Editing a nanobody against a helix-turn-helix protein

An isoleucine on one of the target's helices is the landmark of this binding site: all three complementarity-determining loops of the starting nanobody (CDR1, CDR2 and CDR3) converge on it. The target is an HTH cro/C1-type domain-containing protein from Bacteroidota. Every structure and every effect on binding described here is computed rather than measured.

Target sequence: MSKIKYNRIKTVLTEADKKNSDLAKYMKVHVITVSNWCTNTNQPSIQDLFKIAKFVNKDVRQLLVSTRPNDKSEN

Starting nanobody: QVQLQESGGGLVQPGGSLTLSCAASGYTSSIIDSGWFRQAPGKENEGVAAINLKSGSTTYADSVKGRFTISRDNAKDTVYLRMNSLKPEDTAIYYCASLARRRGSGGRILYWGQGTQVTVSS

Residues are numbered sequentially along each chain, not by an antibody scheme. The isoleucine is target I46, and binder D33, F37, A50, L99 and L110 surround it. The nanobody's framework covers target F50, D59, V60 and R61, while CDR3 extends to target Y6, Q43, L64 and T67. Each mutant edits the binder and is compared with the parent sequence, the best design so far.

With A50V+S98N+L110S, the modelled complex seems far more loosely bound. In the parent sequence, A50 of CDR2 rests against target I46, Q47 and F50. In CDR3, S98 grazes target I46, and L110 lies against target I46 and L64. The mutant has no reliable placement, so its contacts are unknown. Crowding around the isoleucine is one possible cause, but the edits cannot be separated, and all are discarded.

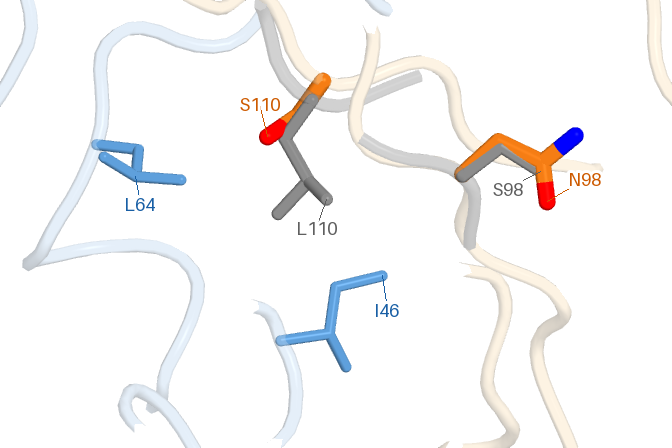
L110S and S98N laid onto the parent's pose, with old side chains in gray, new ones in orange, and target I46 and L64 in blue. In every panel, a dashed line is a polar contact in that particular model; only those that persist from model to model count as bonds in the text.

A97L+L99Q, applied to this binder, yields a tighter predicted binder. At the base of CDR3, A97 scarcely reaches target I46, whereas leucine meets both I46 and F50. Binder Q99 keeps its predecessor's contact with target I46 and adds a hydrogen bond to the backbone of target P44. Fuller nonpolar packing and the new polar anchor may both contribute. This mutant becomes the parent sequence.

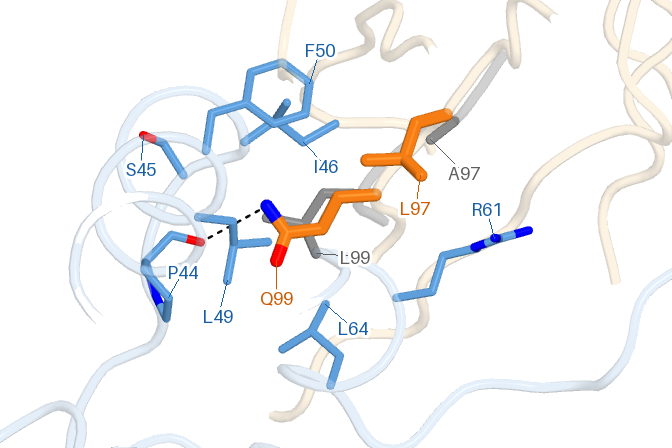
A97L and L99Q beside target P44, S45, I46 and F50.

The L97D+L110Y mutant is predicted to leave the binder far less able to bind the target. Binder L97 covers target I46 and F50, and binder L110 touches target L64; their replacements cannot be placed with confidence. Burying a carboxylate against nonpolar side chains is usually costly, and tyrosine may be too large for its space. The parent sequence stands.

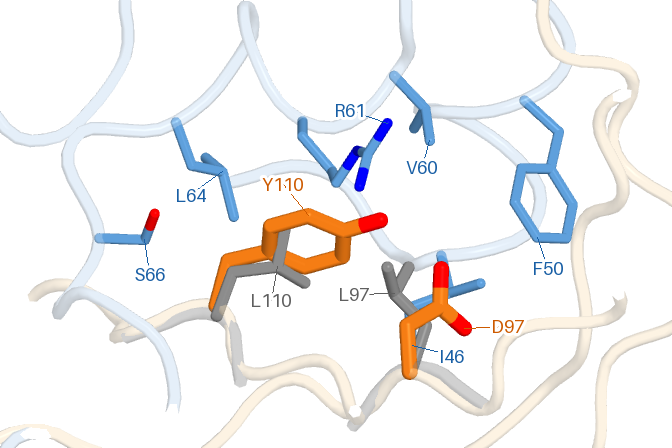
L97D and L110Y laid onto the parent's pose, near target I46, F50, V60 and L64.

Predicted engagement of the target by T59A+R102F persists essentially unchanged. In CDR2, alanine touches target Q47 as threonine does, which suggests that the hydroxyl is dispensable. In CDR3, R102 lies against target Y6, while phenylalanine only brushes it, so offering an aromatic ring does not guarantee stacking. Neither edit is kept.

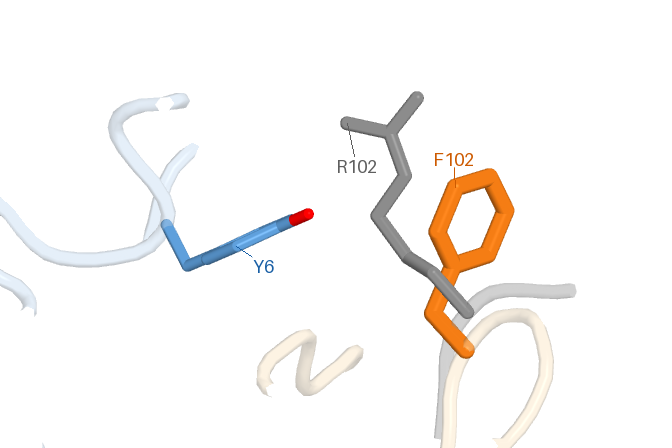
R102F beside target Y6.

If G35F goes ahead, the parent sequence is expected to remain the better binder by far. G35 of CDR1 sits just within reach of target I46, and with phenylalanine there the complex has no dependable arrangement. Because this edit comes alone, the loss belongs to it. The likely reason is that a ring cannot fit where glycine has only a hydrogen, and glycine stays.

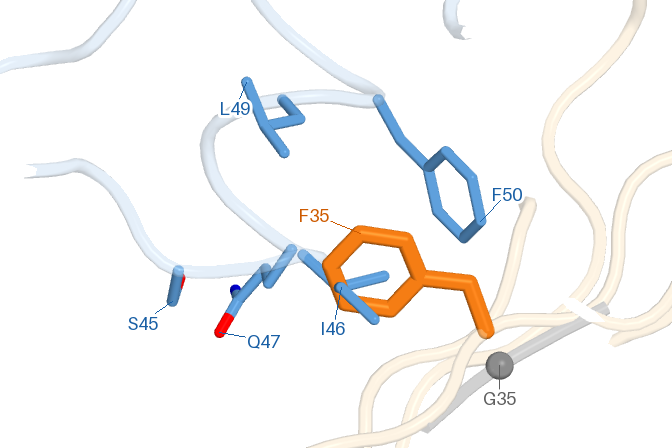
G35F laid onto the parent's pose, near target I46, Q47, L49 and F50.

L97E+R108Y is annotated as strongly affinity-reducing in the prediction. The parent's L97 contacts target I46 and F50, and its R108, in CDR3, contacts target Q43; the mutant gives no trustworthy contacts to compare. An acid again faces the nonpolar patch, which points toward binder position 97 without clearing the tyrosine. Both edits are dropped.

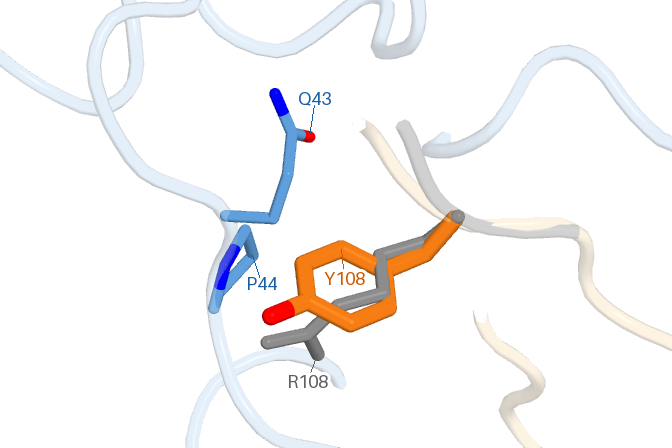
R108Y laid onto the parent's pose, near target Q43 and P44.

With A50I+Y111F, the modelled complex seems more loosely bound. Binder A50 sits against target I46, whereas Y111, at the end of CDR3, only skims target T67. The mutant's position on the target is uncertain. A branched side chain in a space that suits a methyl group seems more disruptive than a missing hydroxyl at the rim. The parent sequence is retained.

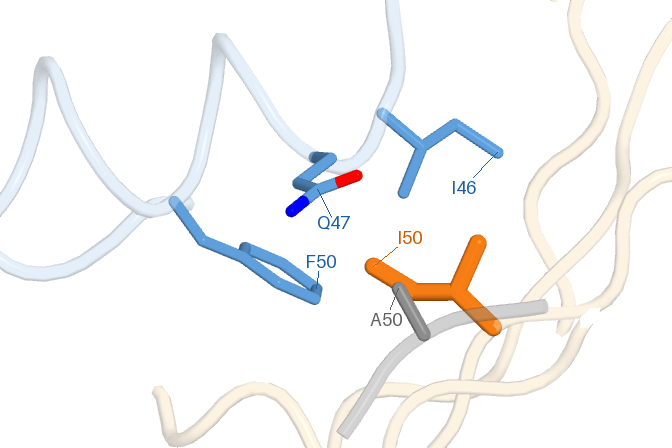
A50I beside target I46, Q47 and F50.

A50L+Y111T yields a much looser predicted binder. The same contacts with target I46 and T67 are at stake, and again no convincing complex emerges. Valine, isoleucine and leucine at binder position 50 have now each accompanied a loss, which suggests limited room, although none comes alone and removing the ring at binder position 111 may add a cost. The mutant is set aside.

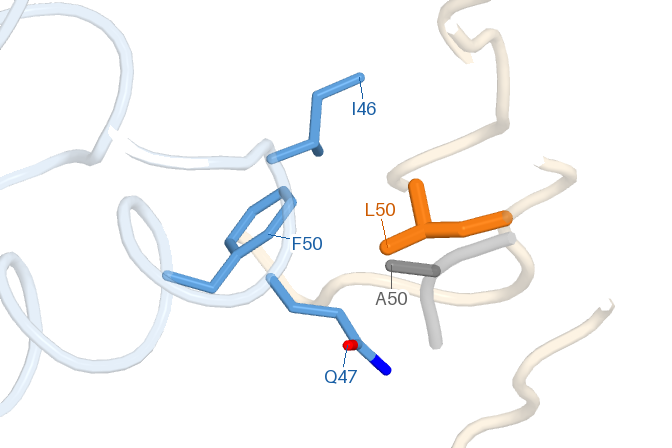
A50L beside target I46, Q47 and F50.

The G106R+Y111F mutant is predicted to leave the binder about as able to bind the target. In CDR3, G106 grazes target Q43, while arginine reaches out to hydrogen-bond with the backbone of target T41. Binder F111 makes no lasting contact. A new hydrogen bond thus need not bring a net gain, and neither edit is kept. The apparent tolerance of Y111F also implicates A50I in the earlier loss.

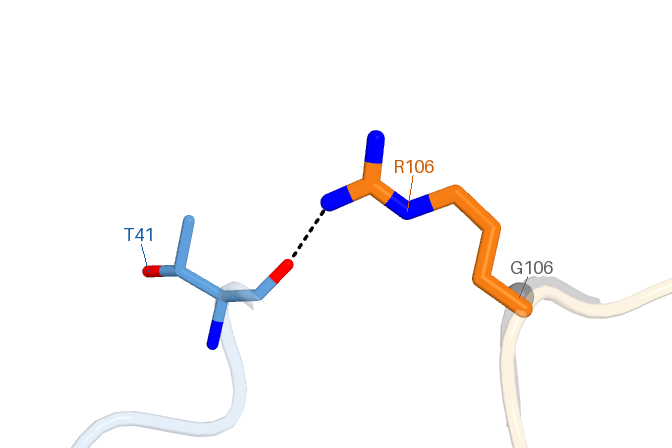
G106R beside target T41.

Modelled engagement of the target by G107M stays about the same. This CDR3 glycine hardly meets target Y6, and methionine lies against the ring. The added contact does not explain the flat result, though restraining a flexible side chain may cost what its packing earns. Glycine is retained.

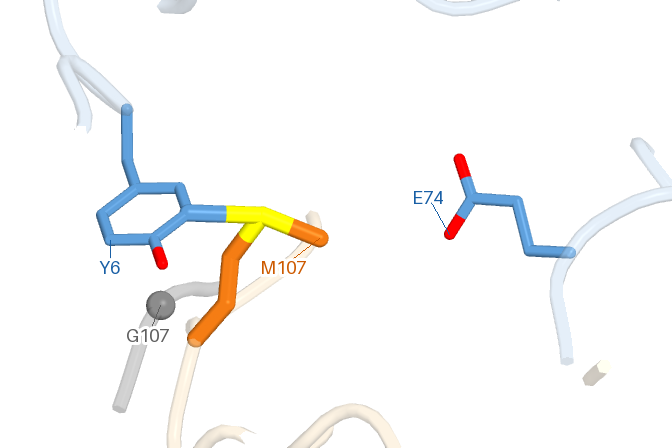
G107M with target Y6 and E74.

If I109V goes ahead, the parent sequence is expected to be roughly matched as a binder. I109 of CDR3 makes only glancing contact with target T67, and valine is similarly marginal against target L64. Binder W112 picks up target R68 without evident benefit. The deleted methyl group seems to contribute little, and the edit is not carried forward.

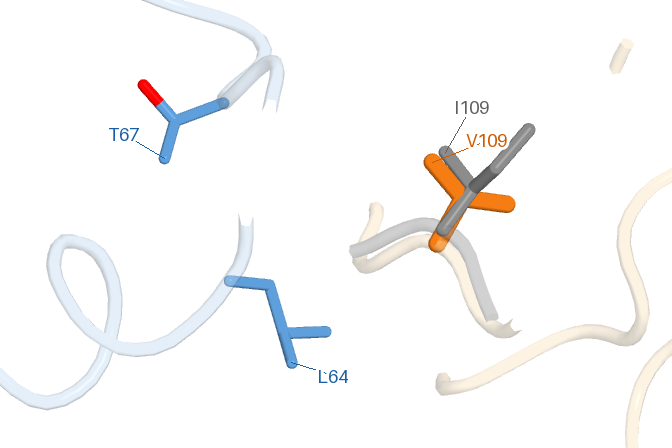
I109V with target L64 and T67.

The computed annotation for D33W+L110K is strongly affinity-reducing. D33 of CDR1 touches target I46 and hydrogen-bonds to its backbone, while binder L110 rests on target L64. No reliable complex is found for the mutant. Tryptophan cannot accept a hydrogen bond as aspartate does, and lysine brings charge to a nonpolar contact, so either could be responsible. Both are rejected.

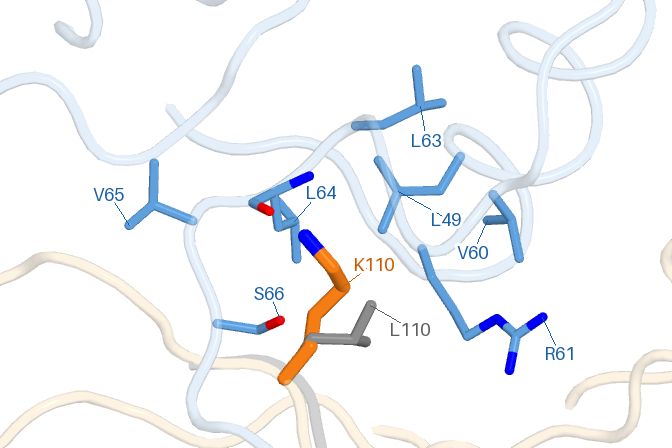
L110K laid onto the parent's pose, near target L49, V60, R61 and L64.

With S105G+L110A, the modelled complex seems more tightly bound. In CDR3, S105 brushes target Y6 and glycine has no steady contact, while alanine still reaches target L64 as leucine does. Other contacts shift: binder N45 moves its hydrogen bond from target D59 to the backbone of V60, binder Y95 meets target R61, and binder R102 hydrogen-bonds to target Y6. A smaller side chain, a more flexible loop or both may let the nanobody settle better. This mutant becomes the parent sequence.

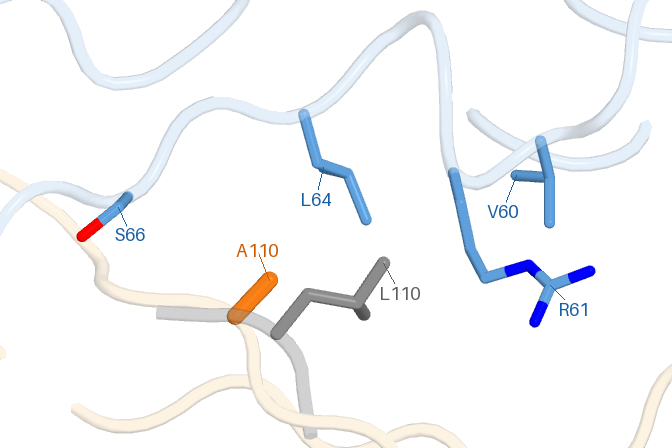
L110A with target V60, R61, L64 and S66.

T59N+Q99M, applied to this binder, yields a far looser predicted binder. Asparagine preserves the contact with target Q47. Methionine still touches target I46, but it loses glutamine's hydrogen bond to the backbone of target P44, and a new contact between binder I109 and target Y6 does not compensate. The missing bond is the likelier cause, although T59N cannot be excluded. Neither edit is kept.

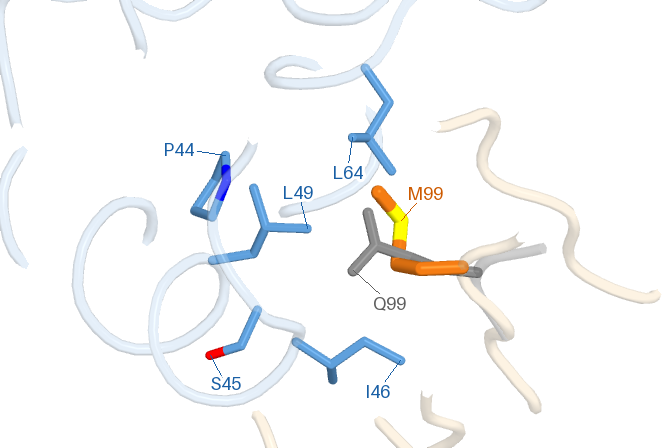
Q99M with target P44, S45 and I46.

The I109H mutant is predicted to leave the binder better able to bind the target. In the current parent sequence, I109 lies against target T67; histidine lies against target Y6 instead. This single edit earns the gain, plausibly because its flat imidazole ring pairs well with the tyrosine. It joins the parent sequence.

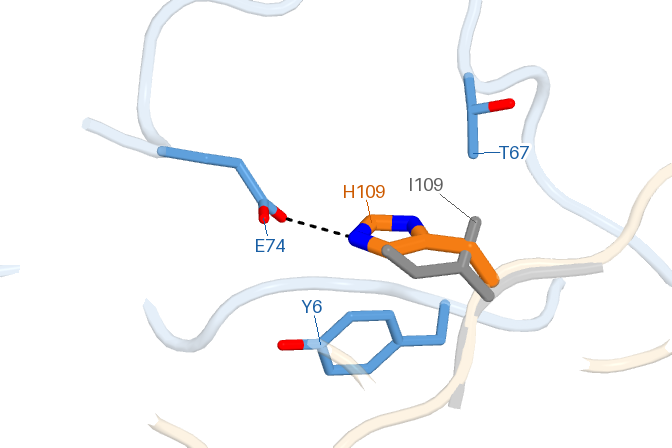
I109H with target Y6, T67 and E74.

Predicted engagement of the target by L97E+Y111F wanes sharply. Binder L97 presses on target I46 and binder Y111 skims target T67, but the mutant cannot be positioned reliably. Since Y111F appears earlier in a neutral pair, the glutamate is the probable cause, in line with the other mutants that put an acid here. The parent sequence is unchanged.

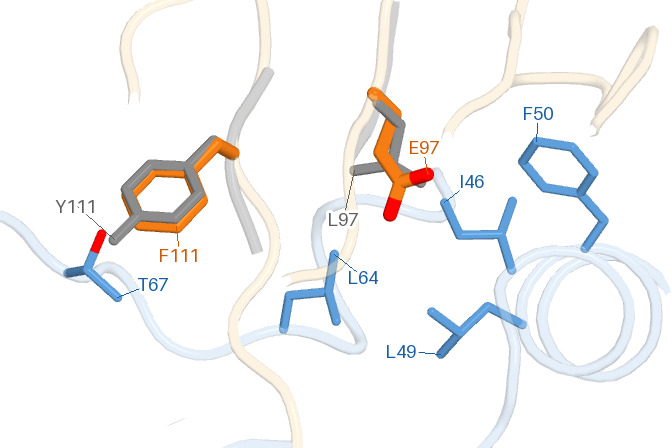
L97E and Y111F laid onto the parent's pose, near target I46, F50, L64 and T67.

If Q99R+R102H+R108A goes ahead, the parent sequence is expected to be outperformed as a binder. Binder R99 keeps the hydrogen bond to the backbone of target P44 and extends its packing from target I46 to P44 and S45. Binder H102 preserves both packing and hydrogen bonding with target Y6, and binder A108 still touches target Q43. Arginine's long stem and donor tip seem well suited to position 99, but no edit is isolated. All three are carried forward.

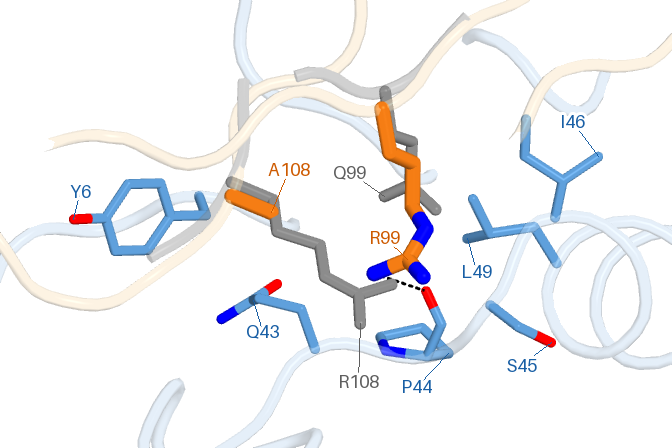
Q99R and R108A with target Q43, P44, S45 and I46.

This mutant is the best design overall and is predicted to bind far better than the starting nanobody, with a confidently modelled interface. It differs from the start by A97L+L99R+R102H+S105G+R108A+I109H+L110A, all in CDR3.

Final sequence: QVQLQESGGGLVQPGGSLTLSCAASGYTSSIIDSGWFRQAPGKENEGVAAINLKSGSTTYADSVKGRFTISRDNAKDTVYLRMNSLKPEDTAIYYCLSRARHRGGGGAHAYWGQGTQVTVSS

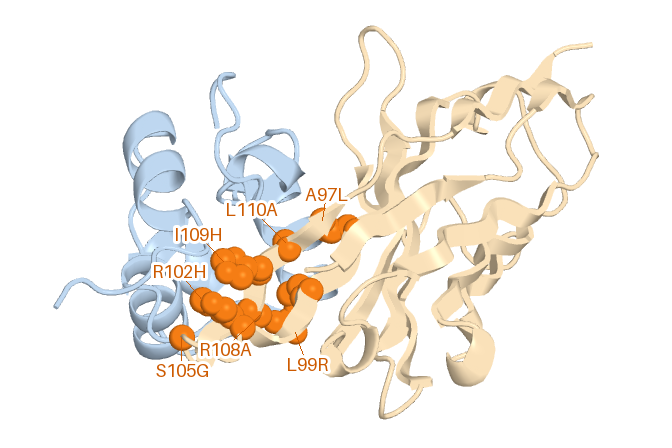
The whole final complex, with the target in pale blue, the binder in pale orange and the side chains that differ from the start as orange spheres.

The predictions favor a closely fitted nonpolar cover for target I46, F50 and V60, supplied by binder L97 and F37, with small residues at binder positions 35 and 50. Beside this patch they favor side chains that hydrogen-bond to the target's backbone: binder D33 to target I46, and arginine or glutamine at binder position 99 to target P44. Target Y6 is met by binder H102 and H109 and by the backbone of binder G105 and G107. Alanine at binder position 110 suffices for target L64, while the framework's Y95 and W112 rest on target R61.

The predictions disfavor a bulky ring at binder position 35. On the less direct evidence of combined edits, they also disfavor acids at binder position 97, larger side chains at 50, polar or charged replacements at 110, and loss of the hydrogen bonds made by 33 and 99. What they reward is a side chain sized for its space, nonpolar over the isoleucine patch and polar where the target's backbone is exposed.